# Mutating an antibody against PuuR

The starting design is an antibody Fv set against a largely helical face of PuuR, a helix-turn-helix transcriptional regulator from Negativicutes.

Target: MTIAERIIYLRREKGYSTNKLAQLAEIGQATLREIEIGKKSPNITTLEKICKALEISLADFFTLESDTITINHNNDEMDDLPEHIKQEIDLIKEFVLFKHGIKKPGIDK

Starting design: VH: QVQLVQSGAEVKKPGASVKVSCKAFGYTFTNYEIHWVRQAPGQGLEWVGWILIRSGKTNYAQKFQGRVTMTRDTSISTAYMELSRLRSDDTAVYYCARSSTNLIGLGIWGQGTMVTVSS VL: DIQMTQSPSSVSASVGDRVTIACRASESIEDHLNWYQQRPGKAPQLLIYAADNLHSGVPSRFSGSGSGTDFTLTINSLQPEDFATYYCQQEYASPWTFGGGTKLEIK

In silico complex, binder last:
Amino acid sequence: MTIAERIIYLRREKGYSTNKLAQLAEIGQATLREIEIGKKSPNITTLEKICKALEISLADFFTLESDTITINHNNDEMDDLPEHIKQEIDLIKEFVLFKHGIKKPGIDK
Amino acid sequence: QVQLVQSGAEVKKPGASVKVSCKAFGYTFTNYEIHWVRQAPGQGLEWVGWILIRSGKTNYAQKFQGRVTMTRDTSISTAYMELSRLRSDDTAVYYCARSSTNLIGLGIWGQGTMVTVSS
Amino acid sequence: DIQMTQSPSSVSASVGDRVTIACRASESIEDHLNWYQQRPGKAPQLLIYAADNLHSGVPSRFSGSGSGTDFTLTINSLQPEDFATYYCQQEYASPWTFGGGTKLEIK
């Protein structure tokens, strides 16, 4: 499930239209729609606003893979995860490091 | 392969109820919603409502409020639509449909279930 | 509820023709508009999502355009398998609503 698909799924769980979520997240309606249809990738700031409006942590957003969400982040279970989930967990790691000033995004070699 | 297989045709009298099933194959049933869409003979498509499979949350068109109930059984990957107090103008083919993989539009459709309501 | 109006209700055309079908929403739905094809006796199939995006496996002779209230489905170089009924559908707001359909017939 991509970031766009997770956003659509989670907002429908909350009963939010695209425009309601955009309003609650304080982002443009067109911006959110372009993210949902895959025309734009959200930056970290935009994704944080979306998660806040969905009342979910950024970590939980990326670990919201189906029936495995309630399973704690266990190293043994990480090895069996689908590749797209591993990549999304890596995005969470990059975000946490960036937020605390440990590595600069996109330029840190 | 991804598909939806519906229960067989039904003939009902006015005032009765009908329950149509929709069994899902080839995908994670809880990741998608199921929509129900009907089509009276020679007529267009009419959205009845949807059910979010994981939560069981439903959303019905106002026209069907109070007469339709959508449920699911995740243990057998099956969604249901029950329509009560049937009238002759409920005669239609009833489709279940799943959202496309990107969750935009209805990309997967069942074969349809004919429900005939006659005296 | 958002009403979806299609025109024409039917159109006759020949193989190789270009056909344009219109859909109008009663209020702005931005780009939240999908197009479906239904062949006789078959379930509908998604053609176009989000106004102008081709669904997987749909031939490139199909295209969609529009935003807001006015939308168009275009079929270039009509093929025999394209004789069907076409529906627009909005997913901007609940309840989701369909247009009344446009039947494309052999001339």

Every structure and binding effect here is computed by a prediction model, not measured. Numbering is sequential along each chain, with antibody residues marked heavy or light.

Heavy Trp50 and Leu52 rest against target Arg12, which forms salt bridges with heavy Glu33 and light Glu91. In CDR-H3, heavy Leu103 and Ile104 together cover target Glu5, Ile8, Tyr9 and Ile37. Light Asp31 and His32 meet target Arg33, while light Tyr92 hydrogen-bonds to target Asn19.

Each variant is made from, and compared with, the best design so far: the parent.

## Heavy Trp50→Gly and light Asp52→Phe

Heavy Trp50 lies against target Arg12, while light Asp52 only grazes target Lys39. The variant comes out far behind in the prediction and has no reliable pose. Losing an aromatic ring beside the arginine is a plausible cause, though the mutations cannot be separated.

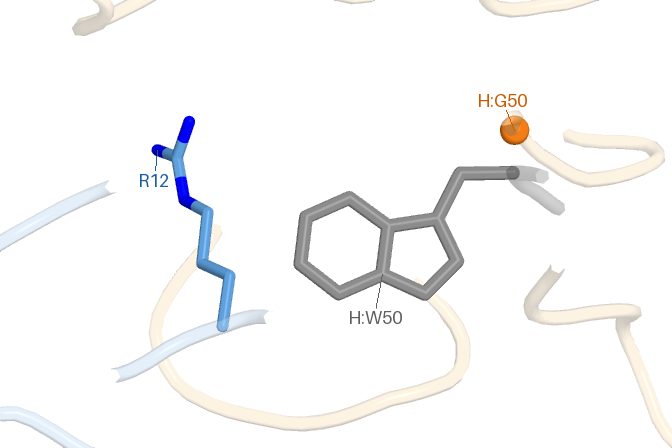
Heavy Trp50→Gly beside target Arg12, with the old side chain gray, the new one orange and target residues blue. Here and below, any dashes link polar atoms that lie close in one sampled model; some don't hold up in repeat predictions, and the text doesn't count them.

## Light His32→Tyr

Light His32, in CDR-L1, touches target Thr18 and Arg33. Tyrosine is predicted to be strongly deleterious. The model cannot place the antibody confidently, so a poor fit for the larger ring is only a guess.

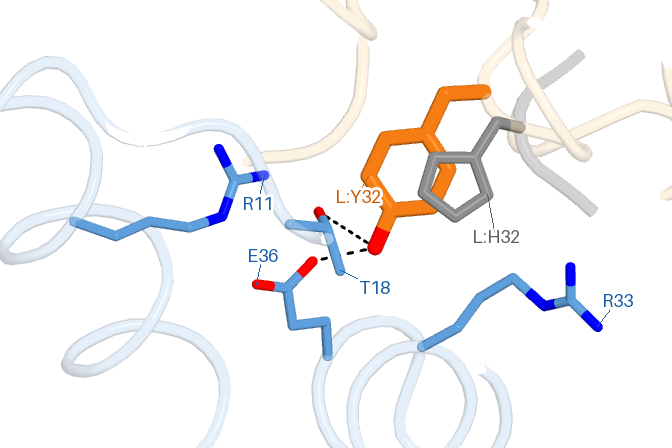
Light His32→Tyr with target Arg11, Thr18, Arg33 and Glu36.

## Heavy Leu52→Asp

In CDR-H2, heavy Leu52 leans on target Arg12 and Glu13. Aspartate is inferior by the score. No dependable pose emerges, but trading nonpolar surface for a negative charge near Glu13 is probably unfavorable.

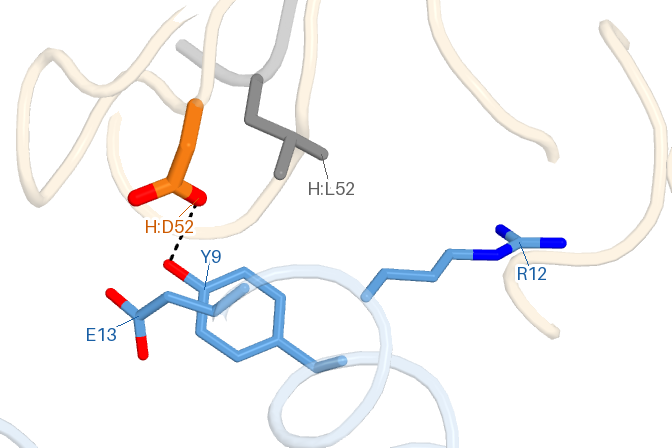
Heavy Leu52→Asp with target Tyr9, Arg12 and Glu13.

## Light His32→Asn

The light-chain histidine against target Thr18 and Arg33 becomes a smaller amide. This variant comes out behind in the prediction. Its placement is uncertain, but together with the tyrosine result, it suggests that histidine's particular shape and polarity suit the site.

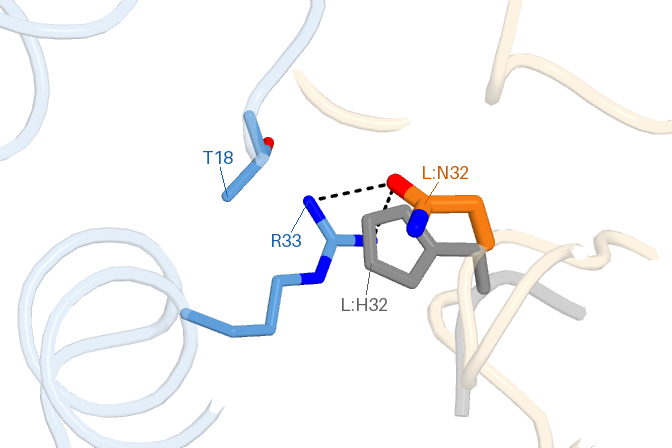
Light His32→Asn with target Thr18 and Arg33.

## Heavy Lys57→Glu and Thr101→Tyr

Heavy Lys57 brushes target Glu13, Lys14 and Gly15, and heavy Thr101 just reaches target Glu5. By the score, the pair is far inferior. With no trustworthy pose, either repulsion from Glu13 or the tyrosine's bulk could be responsible.

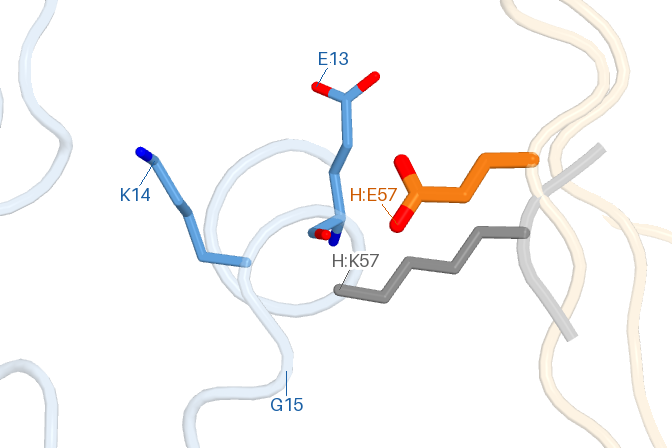
Heavy Lys57→Glu with target Glu13, Lys14 and Gly15.

## Heavy Asn102→Arg

Heavy Asn102 makes glancing contact with target Glu5 and Ile8. Arginine is predicted to be deleterious, and the pose becomes uncertain. Despite the nearby acid, this part of CDR-H3 may not accommodate a longer side chain.

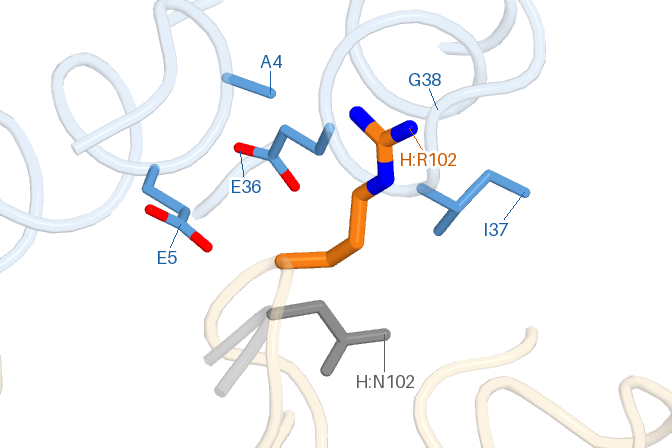
Heavy Asn102→Arg with target Ala4, Glu5, Glu36, Ile37 and Gly38.

## Heavy Leu103→Met and light Ser94→Thr

Heavy Leu103 nestles among target Glu5, Ile8 and Tyr9, with a backbone hydrogen bond to target Arg12. Light Ser94 has no lasting contact. The variant comes out ahead in the prediction and becomes the parent.

Methionine keeps the same contacts, and threonine stays off the target. The flexible methionine may follow the helix surface better, but neither mutation is tested alone.

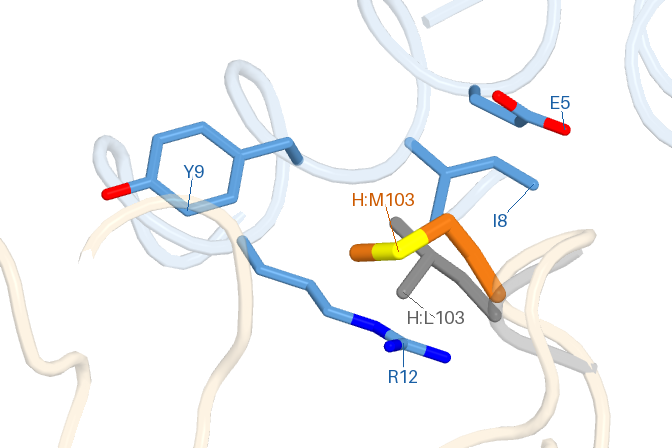
Heavy Leu103→Met with target Glu5, Ile8, Tyr9 and Arg12.

## Heavy Leu52→Phe

The heavy-chain leucine on target Arg12 and Glu13 becomes aromatic. The result is superior by the score and is carried forward. Phenylalanine keeps both partners and also reaches target Tyr9. A broader nonpolar surface probably helps, consistent with the earlier cost of aspartate.

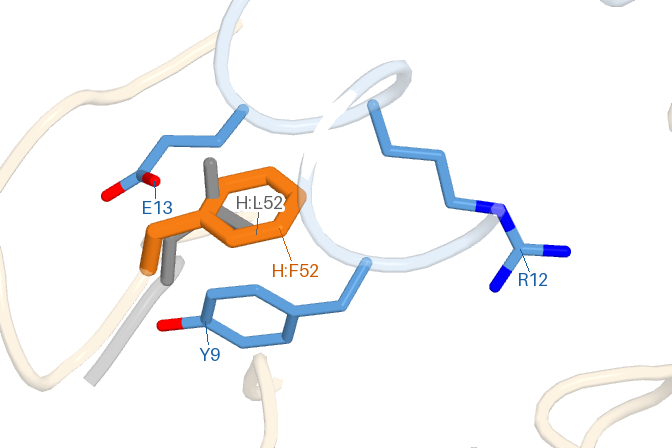
Heavy Leu52→Phe with target Tyr9, Arg12 and Glu13.

## Heavy Thr101→Lys and Ile104→Leu

Heavy Thr101 skims target Glu5, while heavy Ile104 sits on target Ile8 and Ile37. Together the mutations are predicted to be beneficial, and both join the parent.

Lysine forms a salt bridge with Glu5, and leucine retains both hydrophobic partners. Elsewhere, light Glu30 gains a hydrogen bond to target Gln29, while heavy Ser99 loses one to target Arg12. The new charge pair is an appealing explanation, though leucine's shape may also contribute.

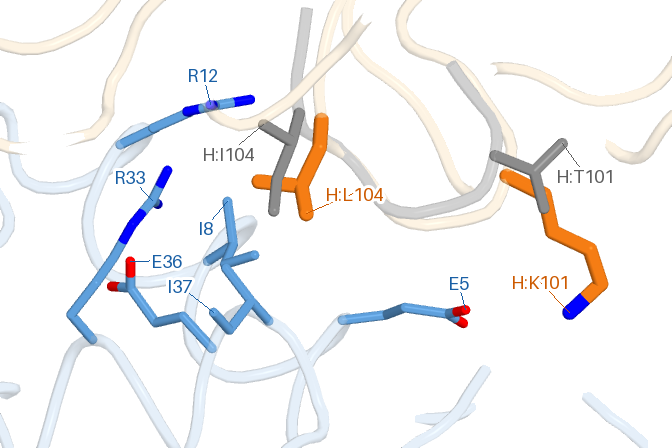
Heavy Thr101→Lys and Ile104→Leu with target residues including Glu5, Ile8 and Ile37.

## Heavy Arg54→Lys and light His32→Tyr

In this parent, heavy Arg54 grazes target Tyr9 and Leu64, and light His32 rests on target Arg33. The prediction puts the variant far behind.

Lysine touches target Glu65. Tyrosine contacts target Thr18 and Arg33 and hydrogen-bonds to Thr18 and Glu36. However, heavy Lys101 loses its salt bridge, and light Tyr92 lets go of target Asn19. The local gains may come at the expense of the wider fit.

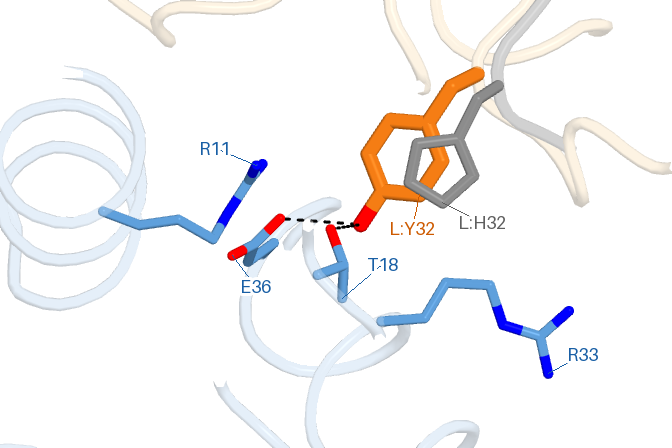
Light His32→Tyr with target Arg11, Thr18, Arg33 and Glu36.

## Heavy Trp50→Asp and light Asp31→Ala

Heavy Trp50 flanks target Arg12, and light Asp31 forms a salt bridge with target Arg33. Replacing both is predicted to be highly deleterious.

Neither new residue holds a steady contact. Light His32 also leaves Arg33, and light Tyr92 loses its hydrogen bond to target Asn19 while picking up target Ser17. Stripping partners from both arginines likely explains the drop.

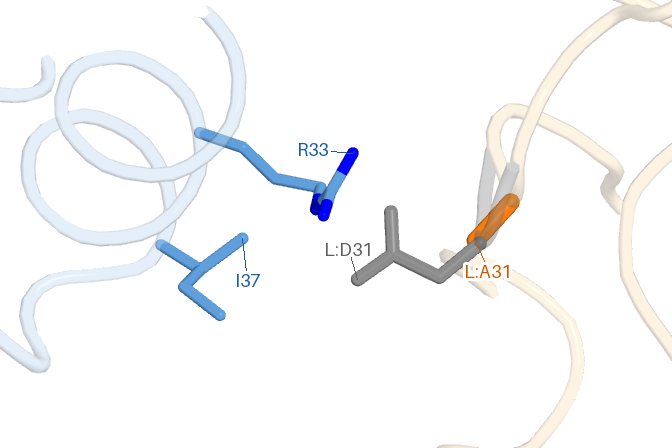
Light Asp31→Ala with target Arg33 and Ile37.

## Heavy Arg54→Gly and Leu104→Ile

Heavy Arg54 lightly touches target Tyr9 and Leu64, and heavy Leu104 covers target Ile8 and Ile37. This combination is inferior by the score.

Glycine still grazes Tyr9 and isoleucine keeps both partners, but light Glu30 loses its hydrogen bond to target Gln29. These small changes do not reveal which mutation matters.

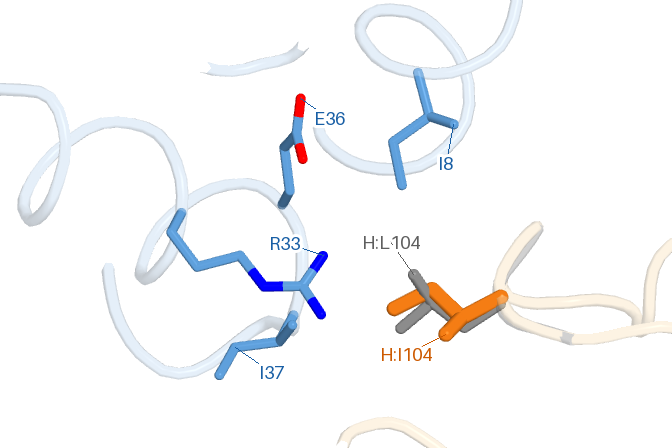
Heavy Leu104→Ile with target Ile8, Arg33, Glu36 and Ile37.

## Light Glu30→Arg

Light Glu30 lies against target Gln29 and hydrogen-bonds to it. Reversing the charge is predicted to be neutral, so the parent stays. Arginine makes the same contacts, probably because glutamine's uncharged amide can both donate and accept hydrogen bonds.

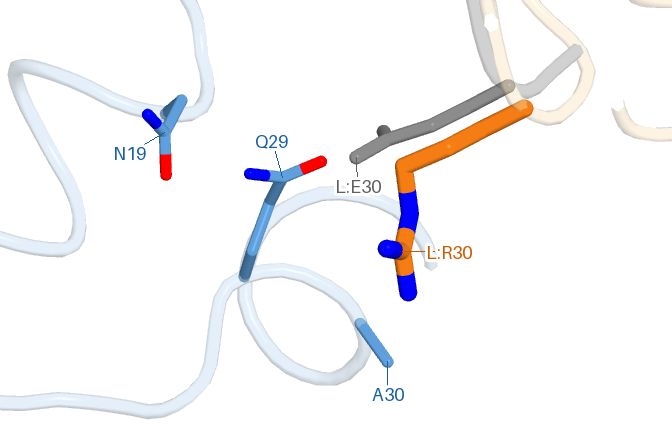
Light Glu30→Arg with target Asn19, Gln29 and Ala30.

## Heavy Asn102→His and Leu104→Tyr

Heavy Asn102 brushes target Glu5 and Ile8, near heavy Leu104 on target Ile8 and Ile37. The variant comes out far behind in the prediction, without a convincing pose. Two added rings may crowd CDR-H3, although their separate effects are unknown.

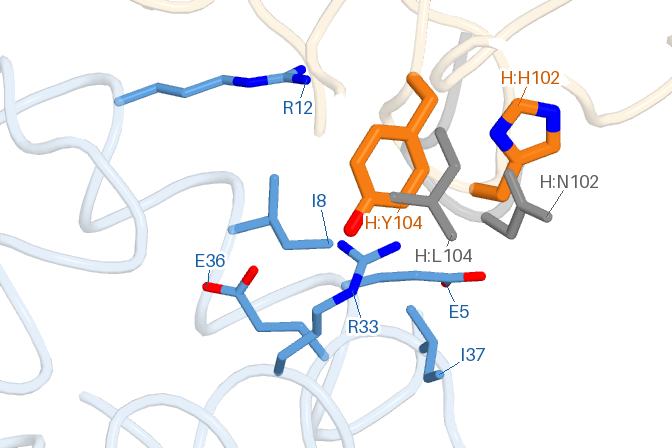
Heavy Asn102→His and Leu104→Tyr with target residues including Glu5, Ile8 and Ile37.

## Heavy Met103→Glu

Heavy Met103 spans target Glu5, Ile8 and Tyr9 and has a backbone hydrogen bond to target Arg12. Glutamate is far inferior by the score.

It makes no stable contact, heavy Lys101 loses its salt bridge, and light Tyr92 loses packing against target Asn19. New contacts from heavy Asn31, Arg54 and Asn102 do not compensate. An acid is probably unwelcome on a partly hydrophobic patch beside Glu5.

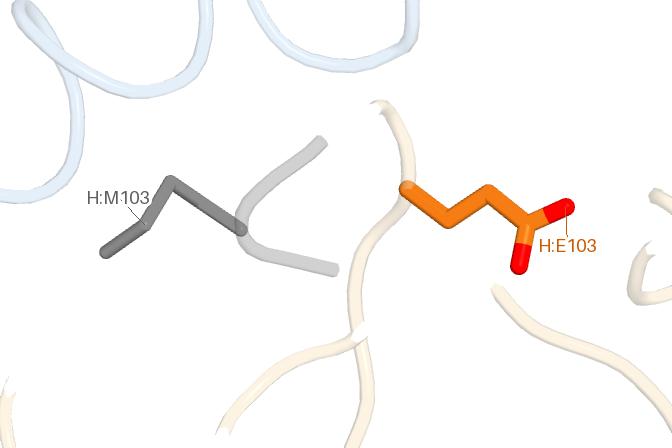
Heavy Met103→Glu, with the parent overlaid on the new pose and no target residue close enough to draw.

## Heavy Asn31→Asp

Heavy Asn31, in CDR-H1, has marginal contact with target Met1, Tyr9 and Ser66. Aspartate comes out about level in the prediction and is not kept. It sits near the like charge of target Glu65, perhaps tolerated because the site is peripheral.

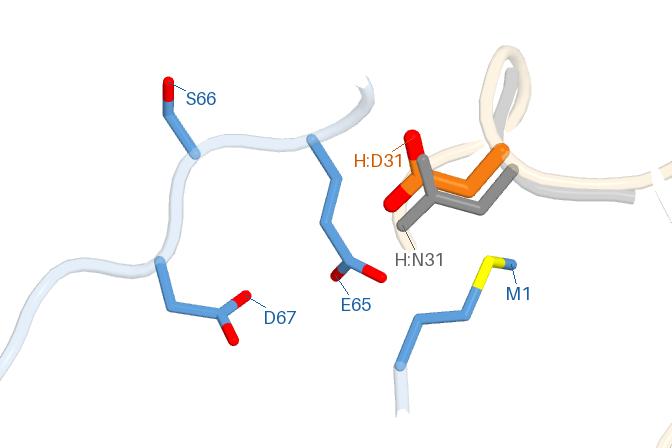
Heavy Asn31→Asp with target Met1, Glu65, Ser66 and Asp67.

## Heavy Phe52→Met and light Glu91→Gly

Heavy Phe52 covers target Tyr9, Arg12 and Glu13, while light Glu91 pairs with Arg12. The predicted effect is strongly deleterious.

Methionine keeps the ring's partners, and nearby heavy residues gain contacts, but glycine cannot form the salt bridge. That loss is the likelier cause, though it is not isolated.

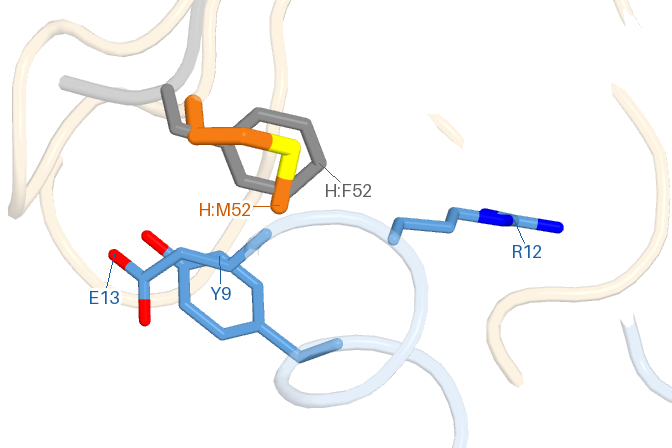
Heavy Phe52→Met with target Tyr9, Arg12 and Glu13.

## Heavy Phe52→Leu and light His32→Tyr

Heavy Phe52 contacts target Tyr9, Arg12 and Glu13, and light His32 contacts target Arg33. By the score, this variant is far inferior. It yields no reliable pose, but the outcome fits the earlier single mutations, which favor phenylalanine and histidine at these sites.

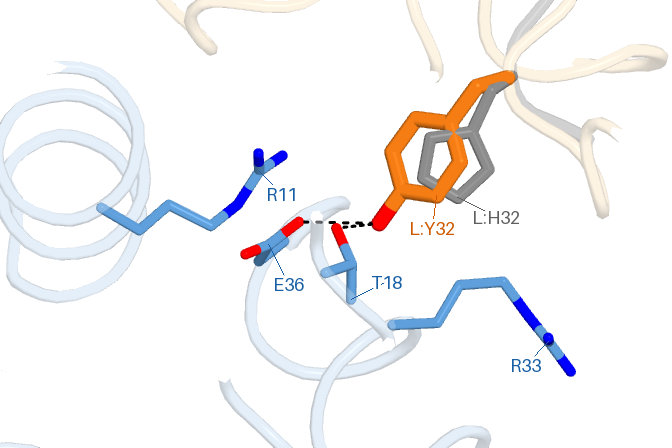
Light His32→Tyr with target Arg11, Thr18, Arg33 and Glu36.

## The final design

The best design carries heavy Leu52→Phe, Thr101→Lys, Leu103→Met and Ile104→Leu, plus light Ser94→Thr. It comes out far ahead of the start in the prediction, with a confidently modelled interface.

Final design: VH: QVQLVQSGAEVKKPGASVKVSCKAFGYTFTNYEIHWVRQAPGQGLEWVGWIFIRSGKTNYAQKFQGRVTMTRDTSISTAYMELSRLRSDDTAVYYCARSSKNMLGLGIWGQGTMVTVSS VL: DIQMTQSPSSVSASVGDRVTIACRASESIEDHLNWYQQRPGKAPQLLIYAADNLHSGVPSRFSGSGSGTDFTLTINSLQPEDFATYYCQQEYATPWTFGGGTKLEIK

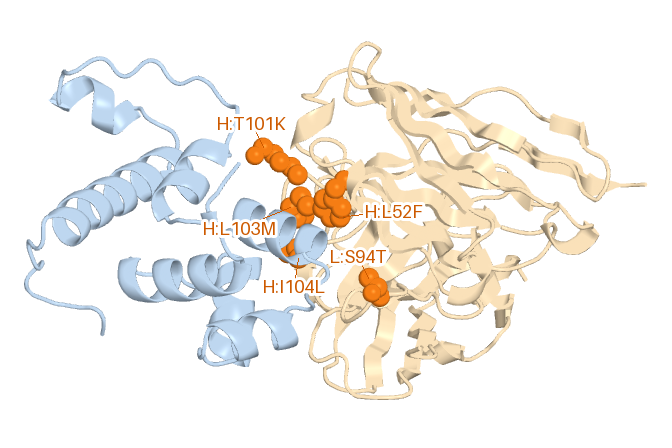
The final complex, with the target pale blue, the antibody pale orange and the mutated side chains as orange spheres.

## What PuuR wants from a binder

The predictions favor surrounding target Arg12 with aromatic rings (heavy Trp50, heavy Phe52 and light Trp96) and an acid (light Glu91). In CDR-H3, they favor nonpolar, nonaromatic side chains at heavy 103 and 104 over target Ile8, Tyr9 and Ile37, alongside a lysine at heavy 101 facing target Glu5. Light Asp31 and His32 engage target Arg33, while hydrogen bonds link light Tyr92 to target Asn19 and heavy Ser55 to target Glu13.

Light 30 and heavy 31 tolerate the charge changes tried. The predictions argue against acids at heavy 52 or 103, arginine at heavy 102, and tyrosine or asparagine at light 32. Paired mutations also caution against adding bulky rings to CDR-H3 or removing the partners of either target arginine.